Student: The target is the FAD assembly factor SdhE from Gammaproteobacteria: MSNTPANDGRLRWLLRRGMKELDVLMERYYASRFAQAPVEEKAAFLRLVTLAEDPDIWAWVMGHEAVPAEYEALIEQLRIHR

The starting antibody Fv, numbered sequentially along each chain, is: VH: EVQLQESGAELMKPGASVKISCKATGYISTRRIWEWIKQRPGHSLEWIGEINANFDEKYYNEKVKGKVTFTADASSNTAYMQLSSLTSEDSAVYYCARYADDNIYWGQGTTLTVSS VL: DIELTQSPATLSVTPGDSVSLSCRASQSLLGQLHWYQQKSHESPRLLIKYVTESTSGIPSRFSGSGSGTDFTLSINSVETEDFGVYFCQQEDEVPFTFGGGTKLDIK

Modelled complex:
């Protein structure tokens, strides 16, 4: 993934969900984990922030719903950096 | 059951402006990101850009900078793309697309013809 | 910009043949690579998302594979309804880009 200003800017506004709990969660993960994350985890994160619905993300992080297989490792990391 | 309905075909003269609309019905997604794509006859698809209607944030392909303006109306779940200073190079089918439910949905396309 | 190079440009086949369509990226992708089918006068139809994932309603004869810079769409036992143009698309970074397309045609 290129680190151009345009792409970094787009990723950062994708992190903004408008829900305080998710905003903090996304920012913490991005600041502390994303750069060192394995390729597969980075891919899952890009997909999650692009496509996933806020209530689903919250339910997965809180353990209220089963986590889809493609997001299992990522959601564990989001929980750790919560 | 997400459906994207675009406005009808347009026949325009060079130098004019046109506004294409795209209305989403069915599923309401918390991700209000609209994609716009151009396809000239016999050519591949070209990404024009996107608008995040939640925060009025926009990215334009550099190739269309100054040509295109995105807007959106959250209350009617409708996005708009305005093209200005039309030339024959703008003749194409214009698609909108939107993410919902881990999928990507496309409008039916709006054909724009620019001729003298 | 990430360039996607599709090959061949045209592929002529007989129904029942199995084919592979190539998409090569100018830099390594994080798996945000999708395949679309477009028939004449229609909007693109998403076939495969995220390199390998089928979408709802897509026949099982379509499959995707690849990683890094090299990606493949496979069609096992082509049917007459499969003729059209196939595009790959990346969403790894803006600007999002499409390949030039592979036209699947009757031999």
């Amino acid at each position: 993934m290129s680190n151009t200003p345009a792409n970094d800017g787009r990723l950062r506004w994708l992190l903004r969900r408008g829900m305080k709990e998710l905003d903090v969660l996304m920012e913490r993960y991005y600041a502390s984990r994303f750069a060192q994350a394995p390729v597969e985890e980075k891919a899952a994160f890009l997909r999650l922030v692009t496509l996933a619905e806020d209530p689903d993300i919250w339910a997965w992080v809180m353990g209220h719903e089963a986590v889809p297989a493609e997001y299992e490792a990522l959601i564990e990391q989001l929980r750790i950096h919560r | 059951e997400v459906q994207l309905q675009e406005s009808g075909a347009e026949l325009m003269k060079p130098g004019a402006s046109v506004k294409i609309s795209c209305k989403a019905t069915g599923y309401i997604s918390t991700r209000r990101i609209w994609e716009w794509i151009k396809q000239r006859p016999g050519h591949s698809l070209e990404w024009i850009g996107e608008i995040n209607a939640n925060f009025d944030e926009k990215y334009y392909n550099e190739k269309v900078k100054g040509k295109v303006t995105f807007t959106a109306d959250a209350s009617s779940n409708t996005a708009y793309m305005q093209l200005s200073s039309l030339t024959s190079e703008d003749s194409a089918v214009y698609y909108c697309a939107r993410y919902a439910d881990d999928n990507i949905y496309w409008g039916q396309g709006t054909t724009l013809t620019v001729s003298s | 910009d990430i360039e996607l190079t599709q090959s061949p440009a045209t592929l002529s086949v007989t129904p029942g043949d199995s084919v592979s369509l190539s998409c090569r990226a100018s830099q390594s992708l994080l798996g945000q690579l999708h395949w679309y089918q477009q028939k004449s006068h229609e909007s693109p139809r998403l076939l495969i998302k995220y390199v390998t994932e089928s979408t709802s309603g897509i026949p099982s004869r379509f499959s995707g594979s690849g990683s890094g810079t090299d990606f493949t769409l496979s069609i096992n036992s082509v049917e007459t309804e499969d003729f059209g143009v196939y595009f790959c698309q990346q969403e790894d970074e803006v600007p999002f880009t499409f390949g030039g397309g592979t036209k699947l045609d009757i031999k």

Tutor: Every structure and outcome here is computed, with a model's rating of the interface standing in for experiment.

Student: What does H:R32G do in CDR-H1?

Tutor: H:R32 has no stable contact with the target. Predicted binding is unchanged. Glycine makes none either, so this side chain seems dispensable.

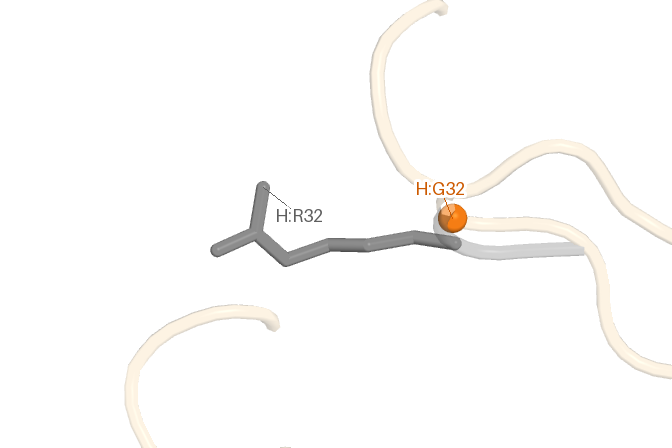
H:R32G, with the old side chain gray and the new one orange; target residues, blue in the close-ups, are too distant to appear. Only one of the repeated predictions is pictured each time, with dashes for its possible hydrogen bonds; only those that persist from model to model count as bonds in the text.

Student: And H:N52D in CDR-H2?

Tutor: H:N52 rests against the target's W13. The variant scores level with the parent sequence. Aspartate, similar in shape, keeps that contact.

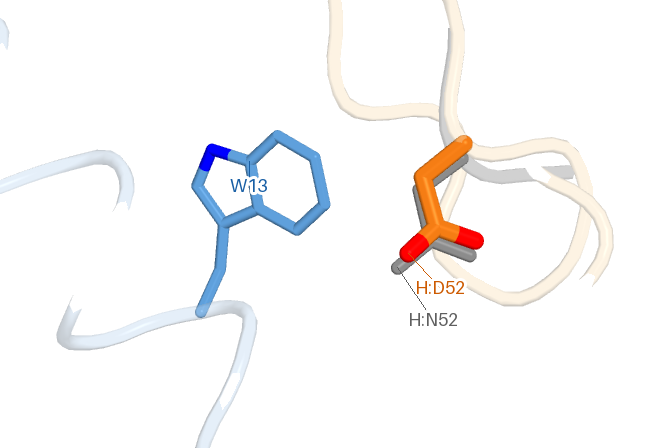
H:N52D beside target W13.

Student: What about H:A100G with L:E93Q?

Tutor: H:A100 grazes target E53, while L:E93 touches S2 and N7 and hydrogen-bonds to the S2 backbone. The pair is computed to be neutral. Glycine remains marginal and glutamine keeps only N7, suggesting that the S2 bond matters little.

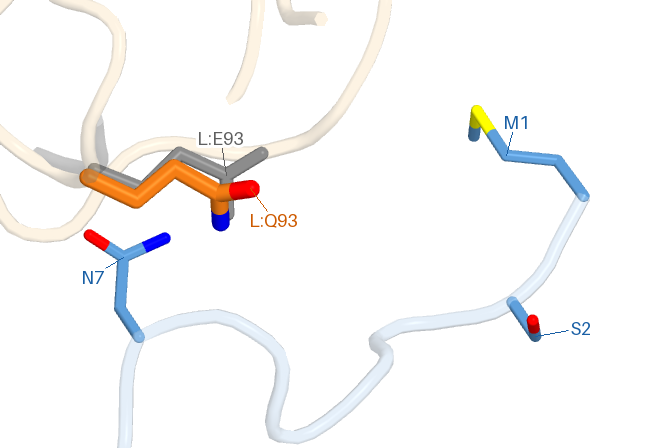
L:E93Q with target M1, S2 and N7.

Student: Does L:S28A matter?

Tutor: L:S28, in CDR-L1, makes no lasting target contact. No change in binding is predicted, and alanine likewise stays clear of the target.

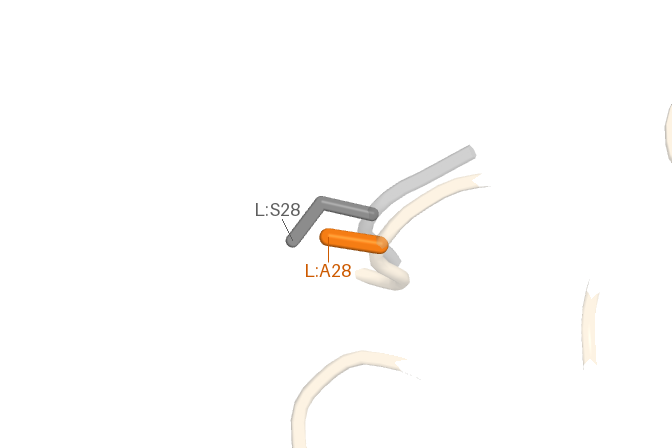
L:S28A, with no target residue near enough to draw.

Student: How does L:E53D fare?

Tutor: L:E53, in CDR-L2, forms a salt bridge with target R47. This substitution is expected to help and enters the parent sequence. Aspartate keeps the bridge despite lying near the target's acidic E70, and CDR-H1 gains contacts with T50, A52 and D54. The shorter side chain may let the antibody settle differently.

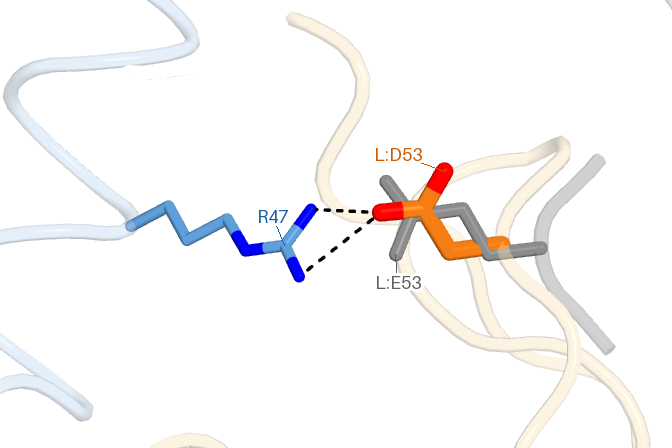
L:E53D beside target R47.

Student: What happens with L:Y50N?

Tutor: The L:Y50 ring in CDR-L2 lies against target R47 and L51. Predicted binding is sharply reduced. Asparagine reaches only R47, and H:D102 loses its salt bridge to that arginine. A broad ring probably covers this patch in a way a small amide cannot.

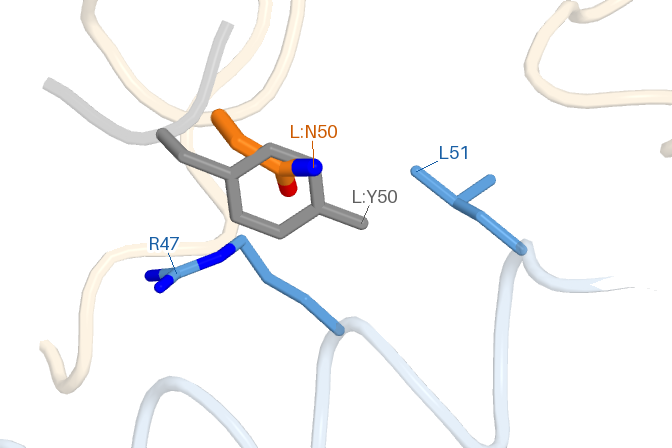
L:Y50N with target R47 and L51.

Student: And H:S29Y together with L:Y50K?

Tutor: H:S29 hydrogen-bonds to target E53, and L:Y50 covers R47 and L51. This variant scores far below the parent sequence. H:Y29 only brushes E53. Lysine touches both of the ring's partners and pairs with E70, but puts positive charge beside R47. Losing the ring may again be costly, though either substitution could contribute.

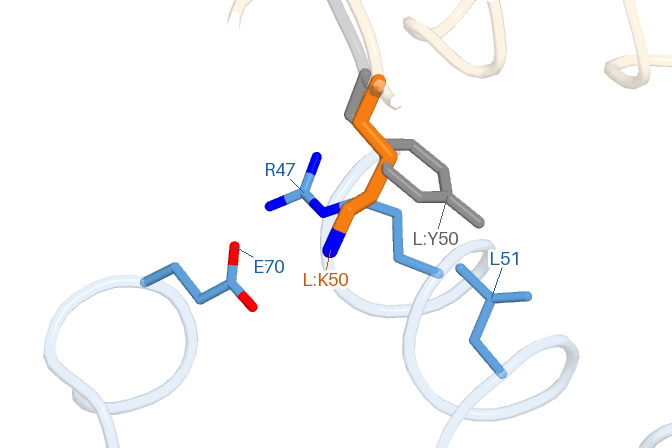
L:Y50K with target R47, L51 and E70.

Student: What of L:L30I with L:V94I?

Tutor: L:L30 touches target K42 and L46; L:V94 touches A6 and N7, with a backbone hydrogen bond to N7. The pair is computed to be favorable, and both carry forward. L:I30 adds M1, V39 and A43, while L:I94 keeps the bond and A6 but trades its other N7 contact for R10. Better nonpolar fit is plausible, though neither can be credited alone.

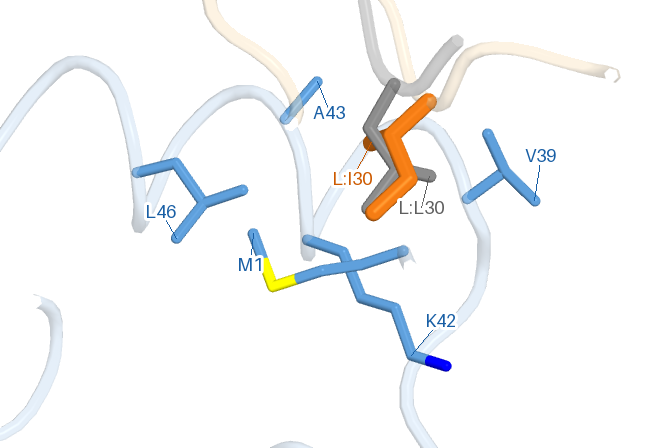
L:L30I among target M1, V39, K42, A43 and L46.

Student: How about H:D102L and H:N103D in CDR-H3?

Tutor: H:D102 sits near target E70, forms a salt bridge with R47, and hydrogen-bonds to Y71 and, backbone to backbone, L51. H:N103 skims L51. The variant is inferior by the score. Both new residues touch the target only faintly, so the lost polar network is the likely cost.

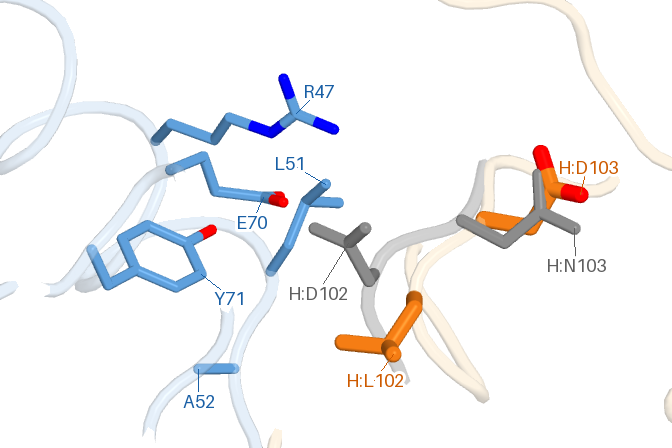
H:D102L and H:N103D with target R47, L51, A52, E70 and Y71.

Student: What does H:D101K with L:Y50D give?

Tutor: H:D101 bonds through its backbone to target L51 and E53 and lies near D56; L:Y50 still spans R47 and L51. The combination is expected to hurt badly. Lysine keeps only the E53 bond, L:D50 touches only R47, and H:D102 loses its bridge and hydrogen bonds. That resembles L:Y50N, pointing to the missing ring without clearing the lysine.

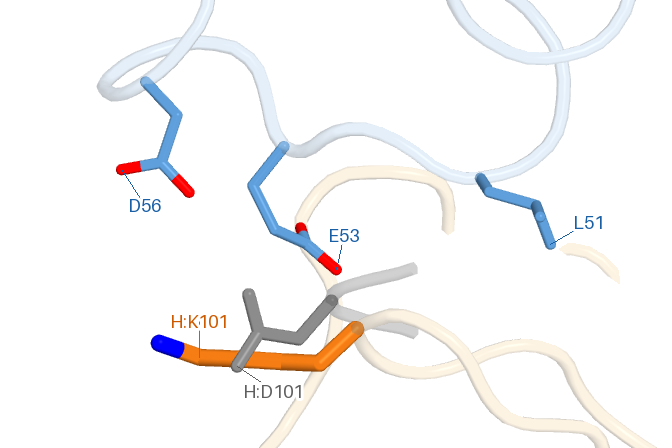
H:D101K with target L51, E53 and D56.

Student: And L:G31L in CDR-L1?

Tutor: L:G31 has no regular partner on the target. Predicted binding is improved, so the parent sequence takes this substitution. Leucine reaches E40 and A43, and neighboring L:Q32 regains a hydrogen bond to the A43 backbone. The added side chain apparently fills unused space along this helix.

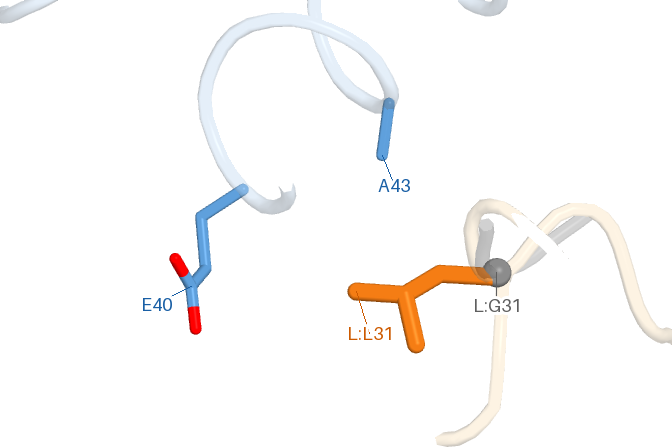
L:G31L with target E40 and A43.

Student: What about L:Q32R next door?

Tutor: L:Q32 makes that A43 bond and leans on target L46. The variant is far inferior by the score. Arginine hydrogen-bonds to T50 and the L46 backbone instead, but brings positive charge near R10, and L:I30 loses L46. Repulsion and bulk probably outweigh the new bonds.

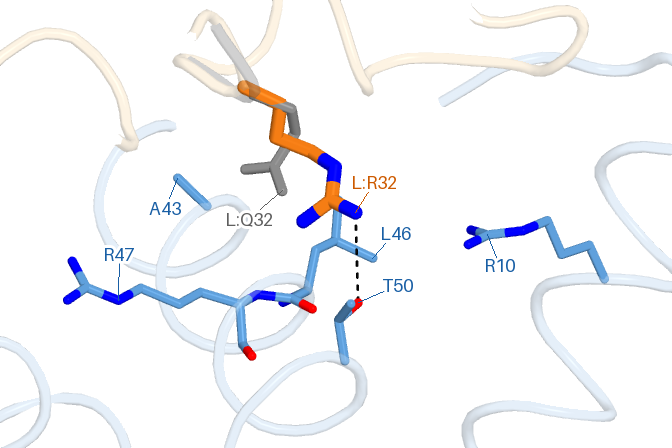
L:Q32R with target R10, A43, L46, R47 and T50.

Student: How do H:D101N and L:T55D fare together?

Tutor: H:D101 has its backbone bonds to target L51 and E53, with its charge near D56; L:T55 has no persistent contact. The variant scores above the parent sequence and replaces it. Asparagine keeps only the E53 bond but removes the like-charge pairing, and L:D55 remains out of contact. Relieved repulsion is a reasonable guess, though the substitutions are not separated.

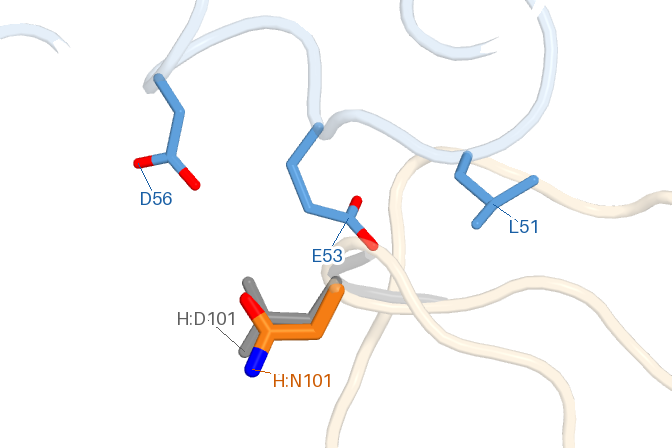
H:D101N with target L51, E53 and D56.

Student: And H:D102L by itself?

Tutor: H:D102 still engages target R47, L51 and Y71. The substitution is computed to be unfavorable. Leucine keeps the L51 backbone bond and nestles against L51, A52 and W60, but gives up R47 and Y71. Nonpolar contact seems a poor exchange for polar bonds here.

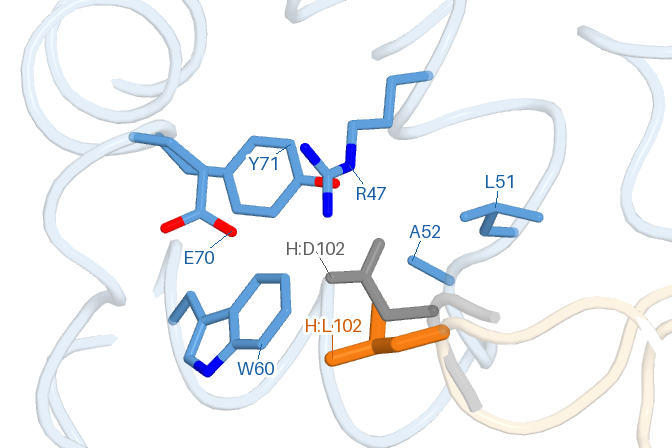
H:D102L with target R47, L51, A52, W60, E70 and Y71.

Student: What does H:I28K do?

Tutor: H:I28, in CDR-H1, does not reliably touch the target. Predicted binding stays about the same, and lysine finds no partner either.

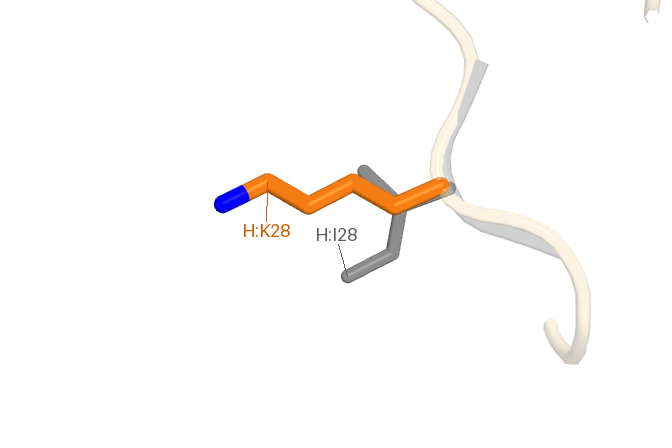
H:I28K, with no target residue within drawing range.

Student: And its neighbor, H:S29G?

Tutor: H:S29 hydrogen-bonds to target E53. The variant scores on a par with the parent sequence. Glycine loses the bond, perhaps cheaply because H:T30 also holds E53.

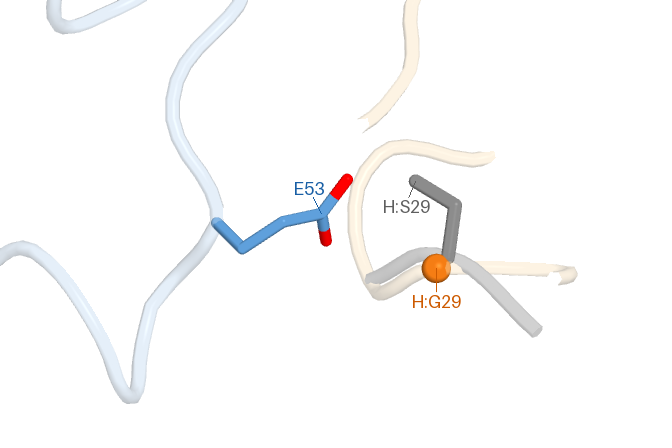
H:S29G beside target E53.

Student: What about L:E93Q alone?

Tutor: L:E93, in CDR-L3, hydrogen-bonds to target S2. The substitution is expected to make little difference. Glutamine touches N7 instead, so the acid appears optional.

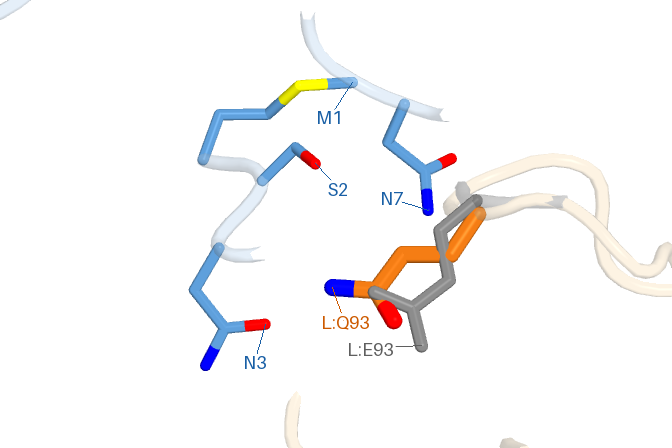
L:E93Q with target M1, S2, N3 and N7.

Student: And H:F55S with H:D102N?

Tutor: H:F55, in CDR-H2, lies against target W13 and R16, while H:D102 engages R47, L51 and Y71 near E70. Predicted binding is unchanged. Serine loses both contacts. Asparagine drops the salt bridge but keeps the L51 and Y71 bonds and hydrogen-bonds to E70. Polarity may matter more than charge here, although a gain at one position could mask a loss at the other.

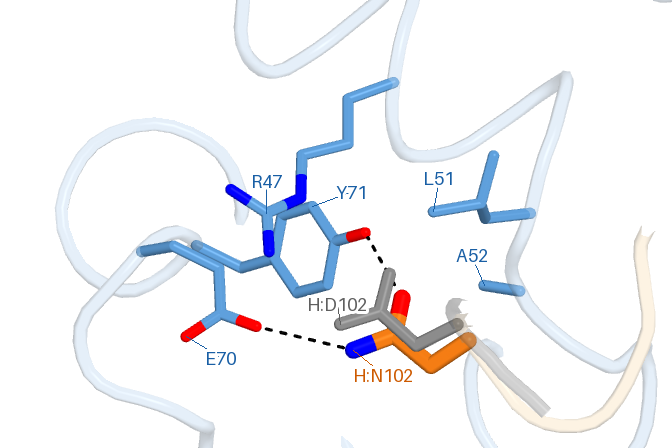
H:D102N with target R47, L51, A52, E70 and Y71.

Student: Which design comes out best overall?

Tutor: The one carrying H:D101N, L:L30I, L:G31L, L:E53D, L:T55D and L:V94I. It scores far above the start, with a confidently predicted interface: VH: EVQLQESGAELMKPGASVKISCKATGYISTRRIWEWIKQRPGHSLEWIGEINANFDEKYYNEKVKGKVTFTADASSNTAYMQLSSLTSEDSAVYYCARYANDNIYWGQGTTLTVSS VL: DIELTQSPATLSVTPGDSVSLSCRASQSLILQLHWYQQKSHESPRLLIKYVTDSDSGIPSRFSGSGSGTDFTLSINSVETEDFGVYFCQQEDEIPFTFGGGTKLDIK

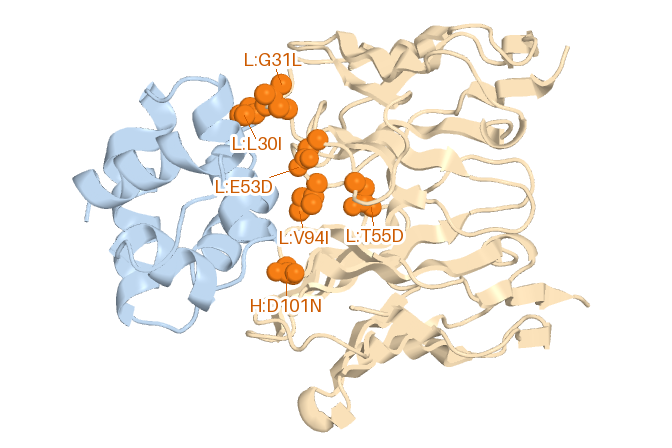
The final complex, target pale blue and binder pale orange, with side chains that differ from the start as orange spheres.

Student: So what does this target want from a binder?

Tutor: The predictions favor tyrosine at L:50 over target R47 and L51, a short acid at L:53 pairing with R47, and a hydrogen-bonding side chain at H:102 toward Y71. Along the target helix from E40 to L46, they favor leucine at L:31 and glutamine at L:32. Isoleucines at L:30 and L:94 are supported only as a pair, as are H:N101 and L:D55.

In the model, H:E35 and H:E50 also pair with target R10, H:T30 holds E53, and H:R31 and H:Y99 meet the stretch around T50, though no variant tests them. H:28, H:32, H:52, L:28 and L:93 tolerate the substitutions tried, and H:29 accepts glycine. The predictions argue against removing the L:50 ring, placing leucine at H:102, or putting arginine at L:32 near the target's R10.